# Reading a minibinder interface with LC3C

How can a small protein grip a surface where greasy patches lie among lysines and arginines? Burying nonpolar side chains is favourable, but every polar group stripped of water needs a new partner. That is the problem posed by microtubule associated protein 1 light chain 3 gamma (LC3C), our target.

Target sequence: MQPLQTYQVVRPFKQRKSFATRVEEVASIRGKFPTKIPVIVERYQREKYLPLLDKTKFLVPQELTMTQFITIIRSRMALSNTQAFYLLVNNRSLASMSLTLAEVYRNYKDEDGFLYMTYASQEMFGGFLTIGNCKECLLKT

Starting 77-residue minibinder: QPPVVPQLDEEGRWFYLFAVADENGNGKYRSLYSKSPDITLEEAEKQMRELLKKLGLPNAKVVVIDDNYFEDIGPNQ

Predicted starting complex, target first:
């Protein structure tokens, strides 16, 4: 056996599971928990400072605000108060962090039914991602 | 909690996905592929640690990413 079987650049969640599978997962979980939002949270692929999360798929109460959700994610990453953290939703900055997950889901959910989020440090966004932003960077992953 | 099983990609390959981080928390994702669904998480972690040892990272933290598991967030109540 080869010493290792893989050296691929790791694919984003959308590229690890088929569209049909993703749609089925959303339908199943929303049937069980209709008041929760299925969310995918991934590190921006070129992010160099923020740690990896050990979970990718989250069920989030629909009444939770984006501010509250960001606080939870920061806590799970054990970030210091000085560590910059930014969250893009469907590759866009939100106009307000006081929006609830229900409001964000309605406007930004993917065609597969998941709500996708990407996190990065402020320094990575300042040189790289703008509103409407770098689809080429995401497509190359 | 159900055991972590390998995932199947669209090309018919079975795989595990790992978050691999050094002692400073700097890390990346790495996949391990197999032709068989029978590879256990324990076997996959062992092979990943063997790779990391060869790469000079014997103390890296290795955590499986289970794409079948939803983390339930319940900040209120």
């Amino acid at each position: 056996m080869q010493p290792l079987q893989t050296y691929q650049v790791v694919r984003p969640f959308k590229q690890r599971k088929s569209f049909a599978t993703r749609v089925e997962e959303v339908a199943s979980i929303r049937g069980k928990f209709p008041t929760k939002i299925p969310v995918i949270v991934e590190r921006y692929q070129r992010e160099k400072y923020l740690p990896l999360l050990d979970k990718t798929k989250f069920l989030v109460p629909q009444e939770l605000t984006m501010t509250q959700f960001i606080t939870i994610i920061r806590s799970r990453m054990a970030l210091s108060n000085t560590q910059a953290f930014y969250l893009l939703v469907n590759n866009r900055s939100l106009a307000s962090m006081s929006l609830t997950l229900a409001e964000v889901y309605r406007n930004y959910k993917d065609e597969d039914g998941f709500l996708y989020m990407t996190y990065a440090s402020q320094e990575m966004f300042g040189g790289f991602l703008t509103i409407g932003n770098c689809k080429e960077c995401l497509l190359k992953t | 909690q159900p055991p972590v099983v390998p995932q199947l990609d669209e090309e018919g390959r079975w795989f595990y996905l790992f978050a691999v981080a050094d002692e400073n928390g700097n890390g990346k994702y790495r996949s391990l592929y197999s032709k068989s669904p029978d590879i256990t998480l324990e076997e996959a972690e062992k092979q990943m640690r063997e790779l990391l040892k060869k790469l000079g990272l014997p103390n890296a933290k290795v955590v499986v990413i289970d794409d079948n598991y939803f983390e339930d967030i319940g900040p209120n109540q």

All structures here are computed, and every outcome is a prediction from the modelled interface, with nothing measured. Each candidate is made from and compared with the parent, the best design so far. Edits are always to the binder, and target residues are identified as such.

## 1. Y69D

Q: Binder Y69, in a loop, rests against target K55. Is Y69D predicted to be a stronger binder?

A: No, it is predicted to be weaker, so the parent stays. Aspartate only grazes target K55 and K57, forming no salt bridge. The ring's contact with lysine is probably worth more than a nearby negative charge.

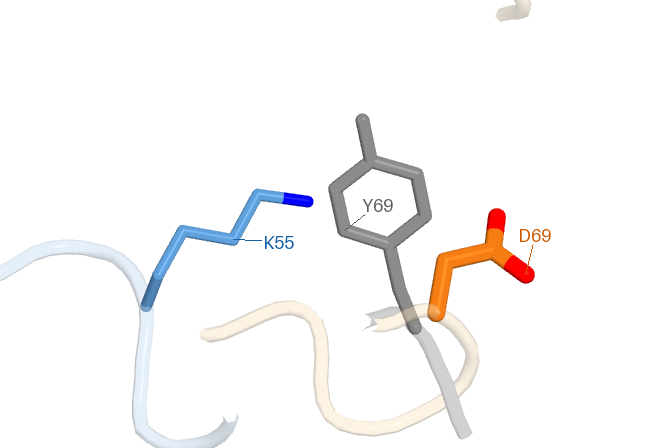
Y69D beside target K55, with the old side chain gray, the new one orange and target residues blue. Here and below, any dashes link polar atoms that lie close in one sampled model; only those that persist from model to model count as bonds in the text.

## 2. S31A

Q: Binder S31, in the third strand, brushes target T6. Will the target be bound less tightly after S31A?

A: No, about equally tightly in the model, and the edit is not kept. Alanine makes only glancing contact with target T6, Y7, Q8 and V10. The hydroxyl seems to contribute little.

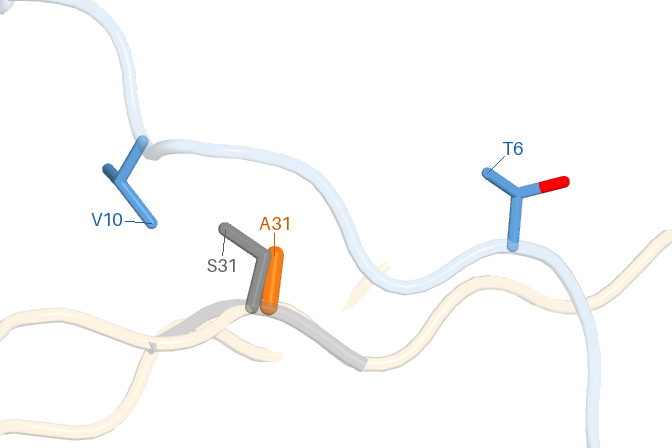
S31A with target T6 and V10.

## 3. Y33R

Q: Binder Y33, further along that strand, just reaches target Q5. Does Y33R help, hurt or leave binding alone?

A: It is predicted to be neutral, and the parent stands. R33 pairs its backbone with target Q5 and leans on target Y7, but also approaches target R11. Charge repulsion may cancel the gains.

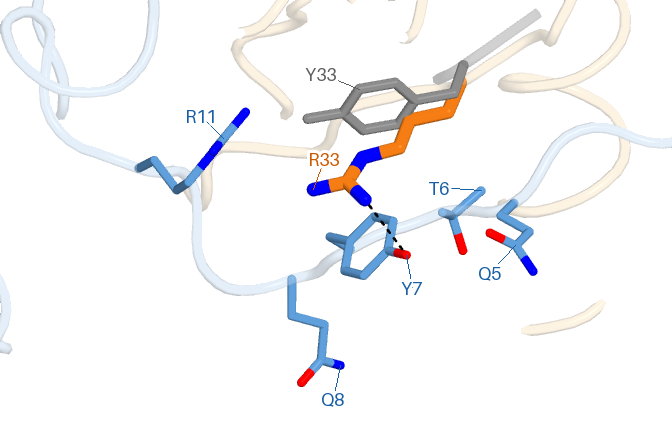
Y33R with target Q5, T6, Y7, Q8 and R11.

## 4. F15D

Q: Binder F15, in the second strand, lies against target R16. What does F15D do to complex formation?

A: Complex formation is predicted to be disfavoured, so the edit is dropped. Aspartate finds no lasting partner, and binder N68 loses its hydrogen bond to target K17. A flat ring may suit this arginine better than a short acid does.

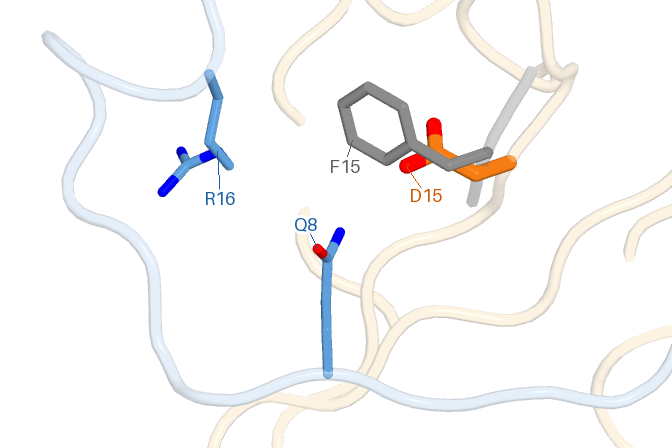
F15D with target Q8 and R16.

## 5. Y29R/Y33F/V64P

Q: In the binder's strands, Y29 contacts target V10 and L52, while Y33 and V64 skim target Q5 and D54, respectively. Is Y29R/Y33F/V64P a stronger binder?

A: No, its predicted binding is weaker, and it is set aside. R29 hydrogen-bonds to target T56 but leaves target L52 and sits near the like-charged target R16. F33 gains contacts with target Q5 and Q8, while P64 and its neighbour I65 lose target D54. Repulsion or proline's disruption of a strand could be responsible.

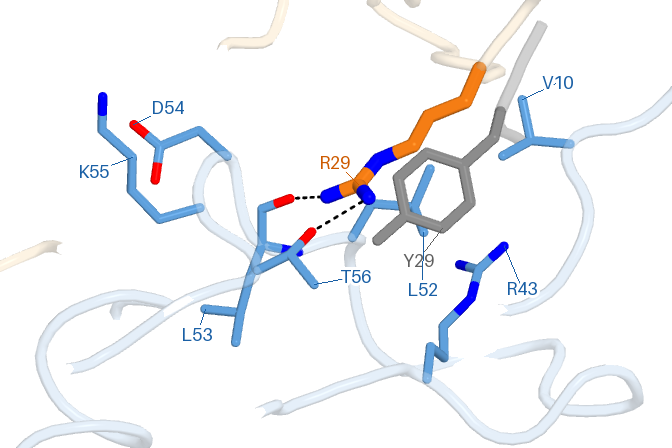
Y29R with target V10, R43 and L52 through T56.

## 6. S34G

Q: Binder S34, in the third strand, has no persistent target contact. Will the target be bound less tightly after S34G?

A: Yes, less tightly by prediction, so serine stays. Glycine has no partner either, and the contacts do not explain the loss. Its flexibility may loosen the strand.

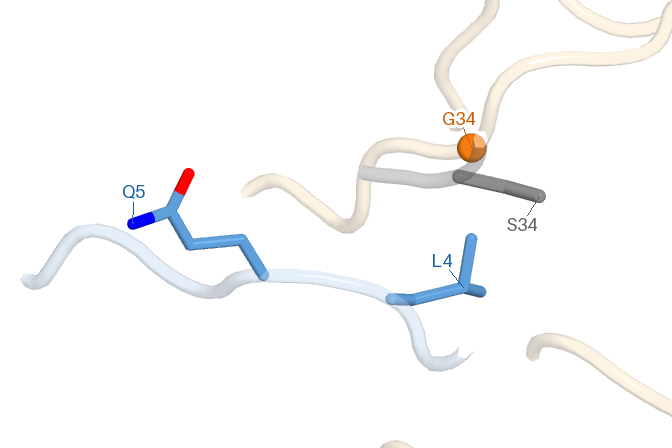
S34G near target L4 and Q5.

## 7. F15Y

Q: Back to binder F15, whose ring meets target R16. Is F15Y helpful, harmful or neutral?

A: Neutral in the prediction, and it is not adopted. Tyrosine keeps the contact that aspartate lost, suggesting that the ring matters in this pose and the hydroxyl adds little.

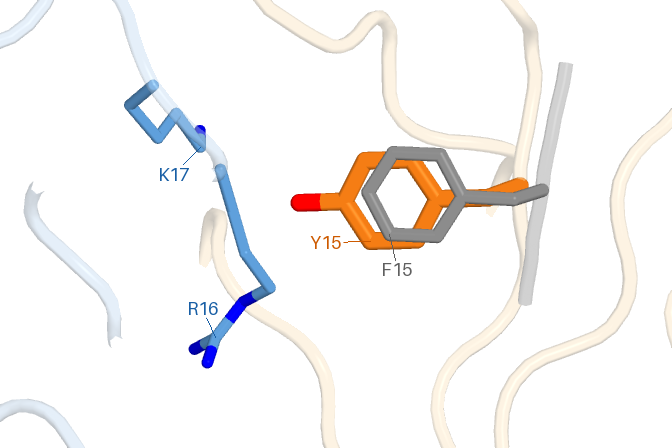
F15Y with target R16 and K17.

## 8. S31G/I65V/D67N

Q: Binder S31 brushes target T6, and loop residue I65 meets target D54. Nearby, binder D67 touches target F13, forms a salt bridge with target R16, and hydrogen-bonds through its backbone to target K17 and K57. How does S31G/I65V/D67N affect complex formation?

A: The complex is predicted to be less favoured, and the parent remains. G31 gains a backbone bond to target Y7, and V65 keeps its contact. N67 bonds to target T56 and K57 but loses target F13, R16 and K17. The missing salt bridge is a plausible cause, though no edit is isolated.

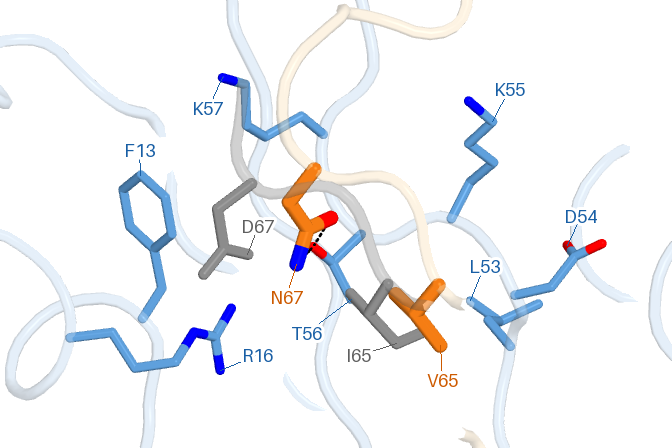
D67N and I65V with target F13, R16, D54, T56 and K57.

## 9. E71D/P75A

Q: Binder E71, in the C-terminal loop, pairs its backbone with target K57 and L59, lies against target K55 and F58, and forms a salt bridge with target R76. Binder P75 grazes target P61 and L64. Is E71D/P75A a stronger binder?

A: No, it is expected to bind more weakly and is discarded. D71 keeps the backbone bonds and salt bridge but no longer nestles against target R76, and A75 merely skims target K36. Shorter reach or the loss of proline's stiffness may be the cost.

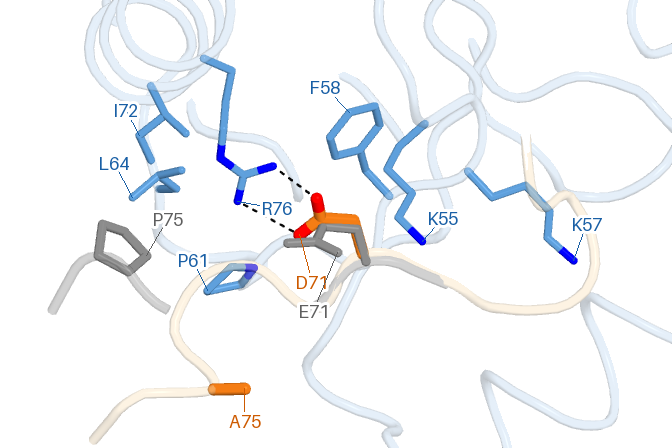
E71D and P75A with target K55, K57, F58, P61, L64 and R76.

## 10. K28M/Y69W

Q: Binder K28, in the third strand, lightly touches target R43 and L52, and binder Y69 rests on target K55. Will the target be bound less tightly after K28M/Y69W?

A: Yes, the modelled grip is looser, so neither edit is kept. M28 has no stable contact, and W69 only brushes target K57. Both replacements for Y69 give up its fit against target K55, hinting that tyrosine suits this spot, although K28M may contribute here.

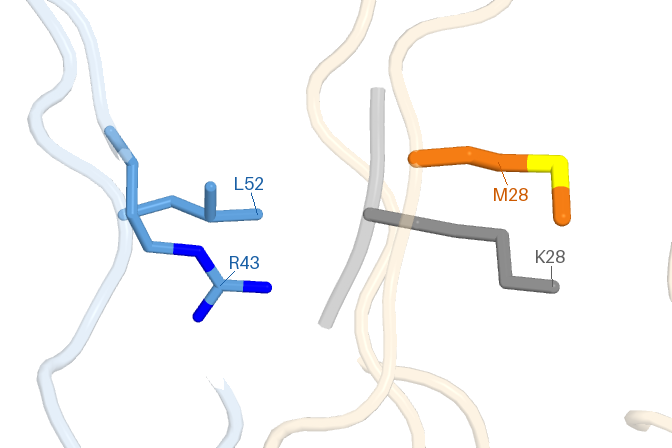
K28M with target R43 and L52.

## 11. G27Q/R30I

Q: In the third strand, binder G27 makes a backbone hydrogen bond to target R43, and binder R30 has no regular partner. Does G27Q/R30I help, hurt or do neither?

A: It is predicted to help greatly and becomes the parent. Q27 lies along target R43, hydrogen-bonding to both its side chain and backbone, while I30 settles against target Y7.

The pose shifts too. Binder E10 bonds to target S18 and T21, and binder A21 reaches target L52. Binder E11 and R13 leave target R11, ending both a salt bridge and a repulsion, and binder F15 leaves target R16. The gain probably reflects a better overall seating, and neither edit can claim it alone.

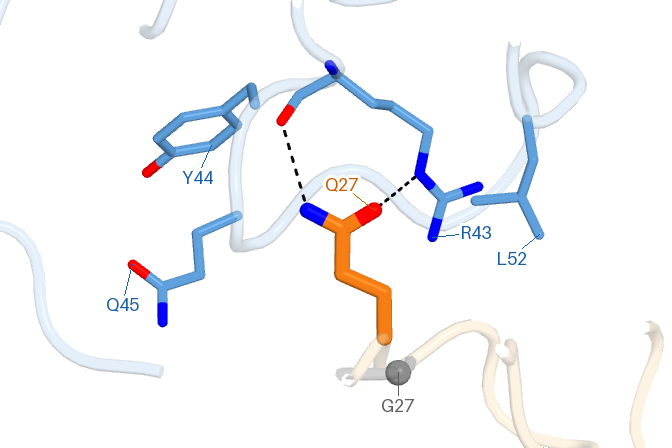
G27Q with target R43, Y44, Q45 and L52, the old binder laid onto the new pose.

## 12. L51A/F70A

Q: Binder L51, in the helix, touches target Y7. Binder loop residue F70 sits among target I29, P38, K57, F58, L59 and F114. What does L51A/F70A mean for complex formation?

A: It is predicted to be strongly disfavoured, and the parent holds. A51 loses its contact, and A70 reaches only target K57 and L59. Emptying this largely hydrophobic pocket is probably costly, though both truncations may count.

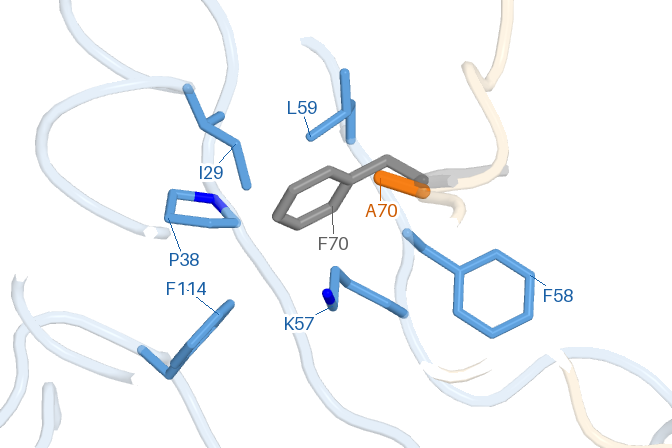
F70A with target I29, P38, K57, F58, L59 and F114.

## 13. N24Y/Q27E/Y33S

Q: Binder loop residue N24 grazes target K48, and binder Q27 bonds to target R43. Binder Y33 now pairs its backbone with target T6, lies against target T6 and Y7, and hydrogen-bonds to target Q8. Is N24Y/Q27E/Y33S a stronger binder?

A: No, it is far weaker in the model and goes no further. Y24 remains peripheral, E27 trades glutamine's contacts for a salt bridge, and S33 makes only a backbone bond to target Q5. The new charge pair apparently cannot repay the lost packing and hydrogen bonds.

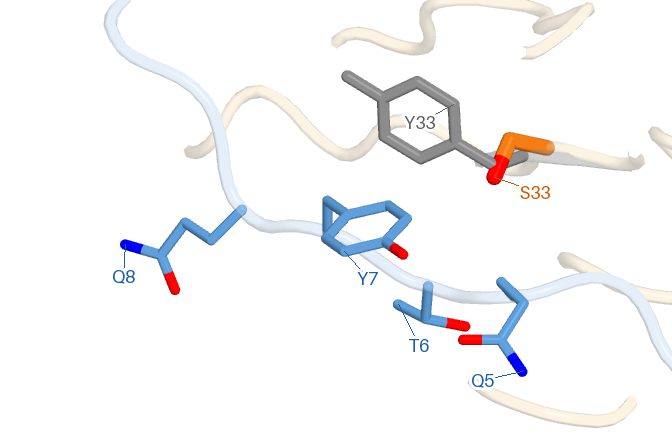
Y33S with target Q5, T6, Y7 and Q8.

## 14. Q7D/Q27M/N76E

Q: Binder Q7, in the first strand, has no lasting target contact. Binder Q27 engages target R43, and binder N76, near the C terminus, hydrogen-bonds to target E63. Will the target be bound less tightly after Q7D/Q27M/N76E?

A: Yes, much less tightly by prediction, so the parent stays. D7 remains unengaged, M27 leaves target R43 for target L52, and E76 only skims target P61 and E63. Lost hydrogen bonds at both 27 and 76 may explain the drop.

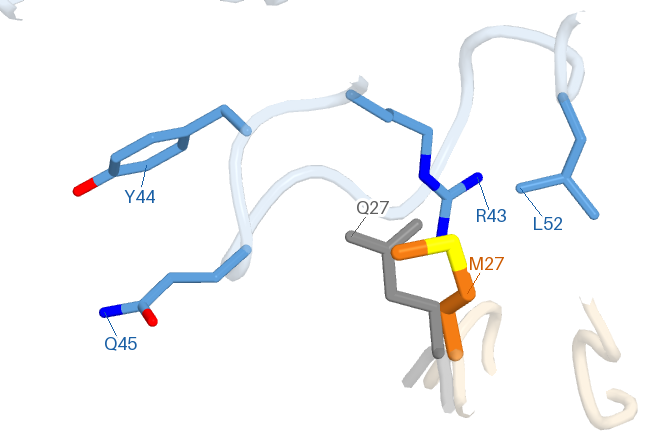
Q27M with target R43, Y44, Q45 and L52.

## 15. Q27K/F70L

Q: Binder Q27 holds target R43, and binder F70 occupies the hydrophobic pocket. Is Q27K/F70L a help, a hindrance or neutral?

A: It is predicted to hurt badly and is dropped. K27 touches target L52 but brings positive charge close to target R43. L70 no longer reaches target P38 or F114. Repulsion and an underfilled pocket may both contribute.

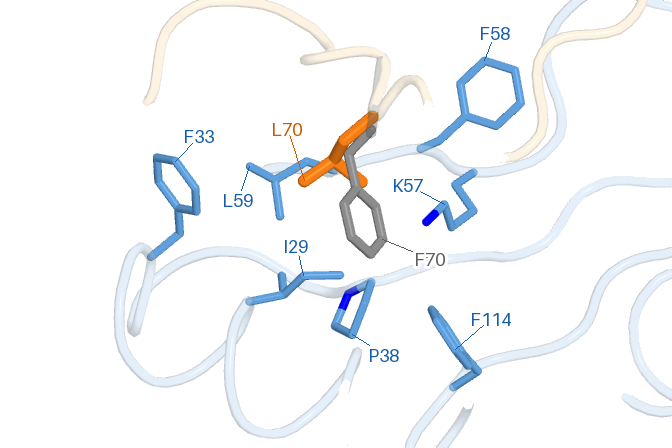
F70L with target I29, F33, P38, K57, F58, L59 and F114.

## 16. I73Y/P75S

Q: Binder loop residue I73 fits among target F58, V60, P61 and I72, with its backbone bonded to target L59. Binder P75 brushes target K36 and P61. What is the effect of I73Y/P75S on complex formation?

A: The prediction disfavours the complex, leaving the parent unchanged. Y73 keeps the backbone bond but rests only against target I72, and S75 loses touch. This second pocket may prefer a compact aliphatic group, although removing proline could also matter.

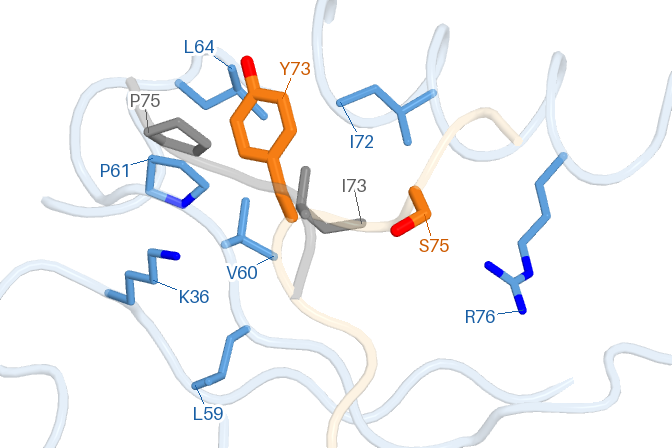
I73Y and P75S with target K36, L59, V60, P61, L64 and I72.

## 17. S31A

Q: In the current parent, binder S31 pairs its backbone with target Q8. Is the S31A variant a stronger binder?

A: Yes, it is predicted to be stronger and becomes the parent. Alanine keeps that pairing, and binder Q27 actually loses its bond to the backbone of target R43, so the contacts do not explain the gain. This edit was neutral earlier; perhaps a methyl suits the shifted strand better than a hydroxyl.

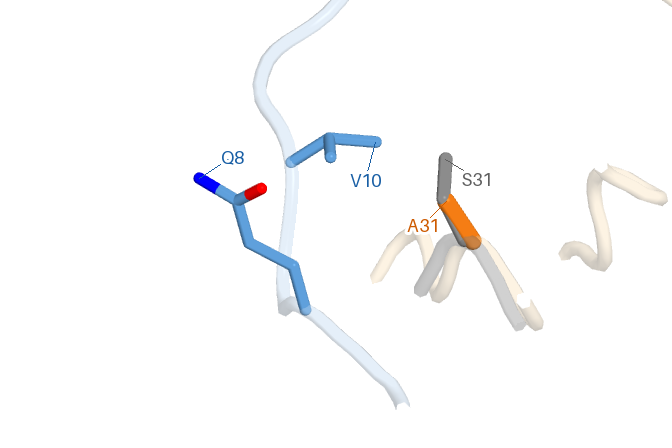
S31A with target Q8 and V10.

## 18. V5T/F70W/D72E

Q: In the binder's loops, V5 has no steady partner, F70 occupies its pocket, and D72 forms a salt bridge with target K36. Will the target be bound less tightly after V5T/F70W/D72E?

A: No, more tightly in the model, and all three edits are kept. T5 remains unengaged. W70 meets the same pocket residues with a larger ring, and E72 keeps the salt bridge while also lying against target K36. Fuller packing at either position could account for the gain.

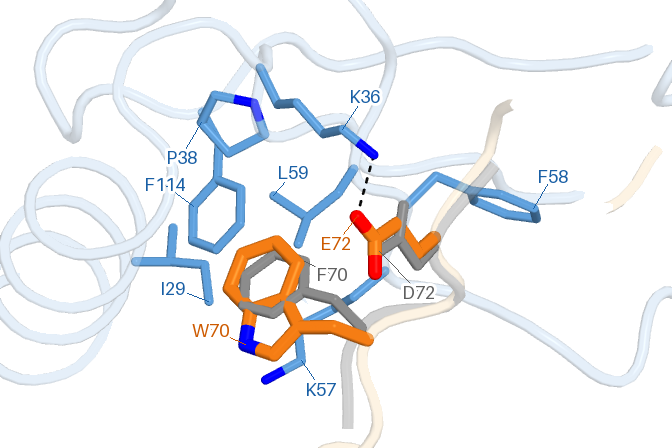
F70W and D72E with target I29, K36, P38, K57, F58, L59 and F114.

## What the predictions favor

The best design carries V5T/G27Q/R30I/S31A/F70W/D72E. It is predicted to bind far better than the start, with a confidently modelled interface.

Final sequence: QPPVTPQLDEEGRWFYLFAVADENGNQKYIALYSKSPDITLEEAEKQMRELLKKLGLPNAKVVVIDDNYWEEIGPNQ

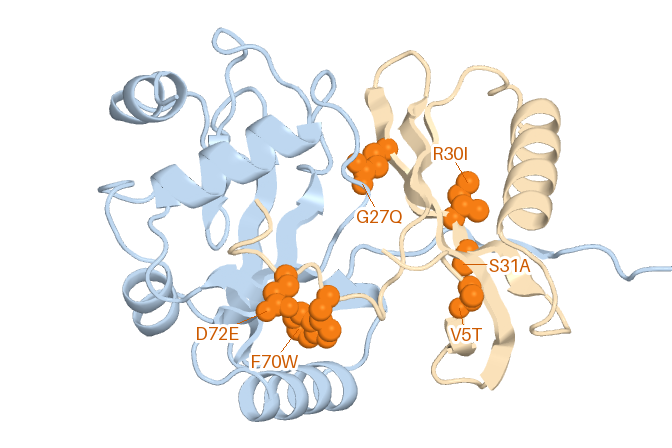
The final complex, with the target pale blue, the binder pale orange and side chains that differ from the start as orange spheres.

Two binder segments carry much of the interface, though the lessons on individual positions often rest on combined edits.

In the C-terminal loop, the predictions favor a large aromatic at 70 for the pocket lined by target I29, P38, L59 and F114, and isoleucine at 73 beside target F58, V60 and I72. Around these, binder D67, E71 and E72 pair with target R16, R76 and K36, and binder Y69 covers target K55.

The third strand pairs its backbone with target T6, Q8 and V10. Here the predictions favor glutamine at 27 for target R43, tyrosines at 29 and 33, isoleucine at 30 against target Y7, and alanine at 31.

They argue against shrinking 70, enlarging 73, putting glycine at 34 and placing positive charges beside target arginines. They also caution against trading a well-fitted side chain for an acid merely because a basic residue is near.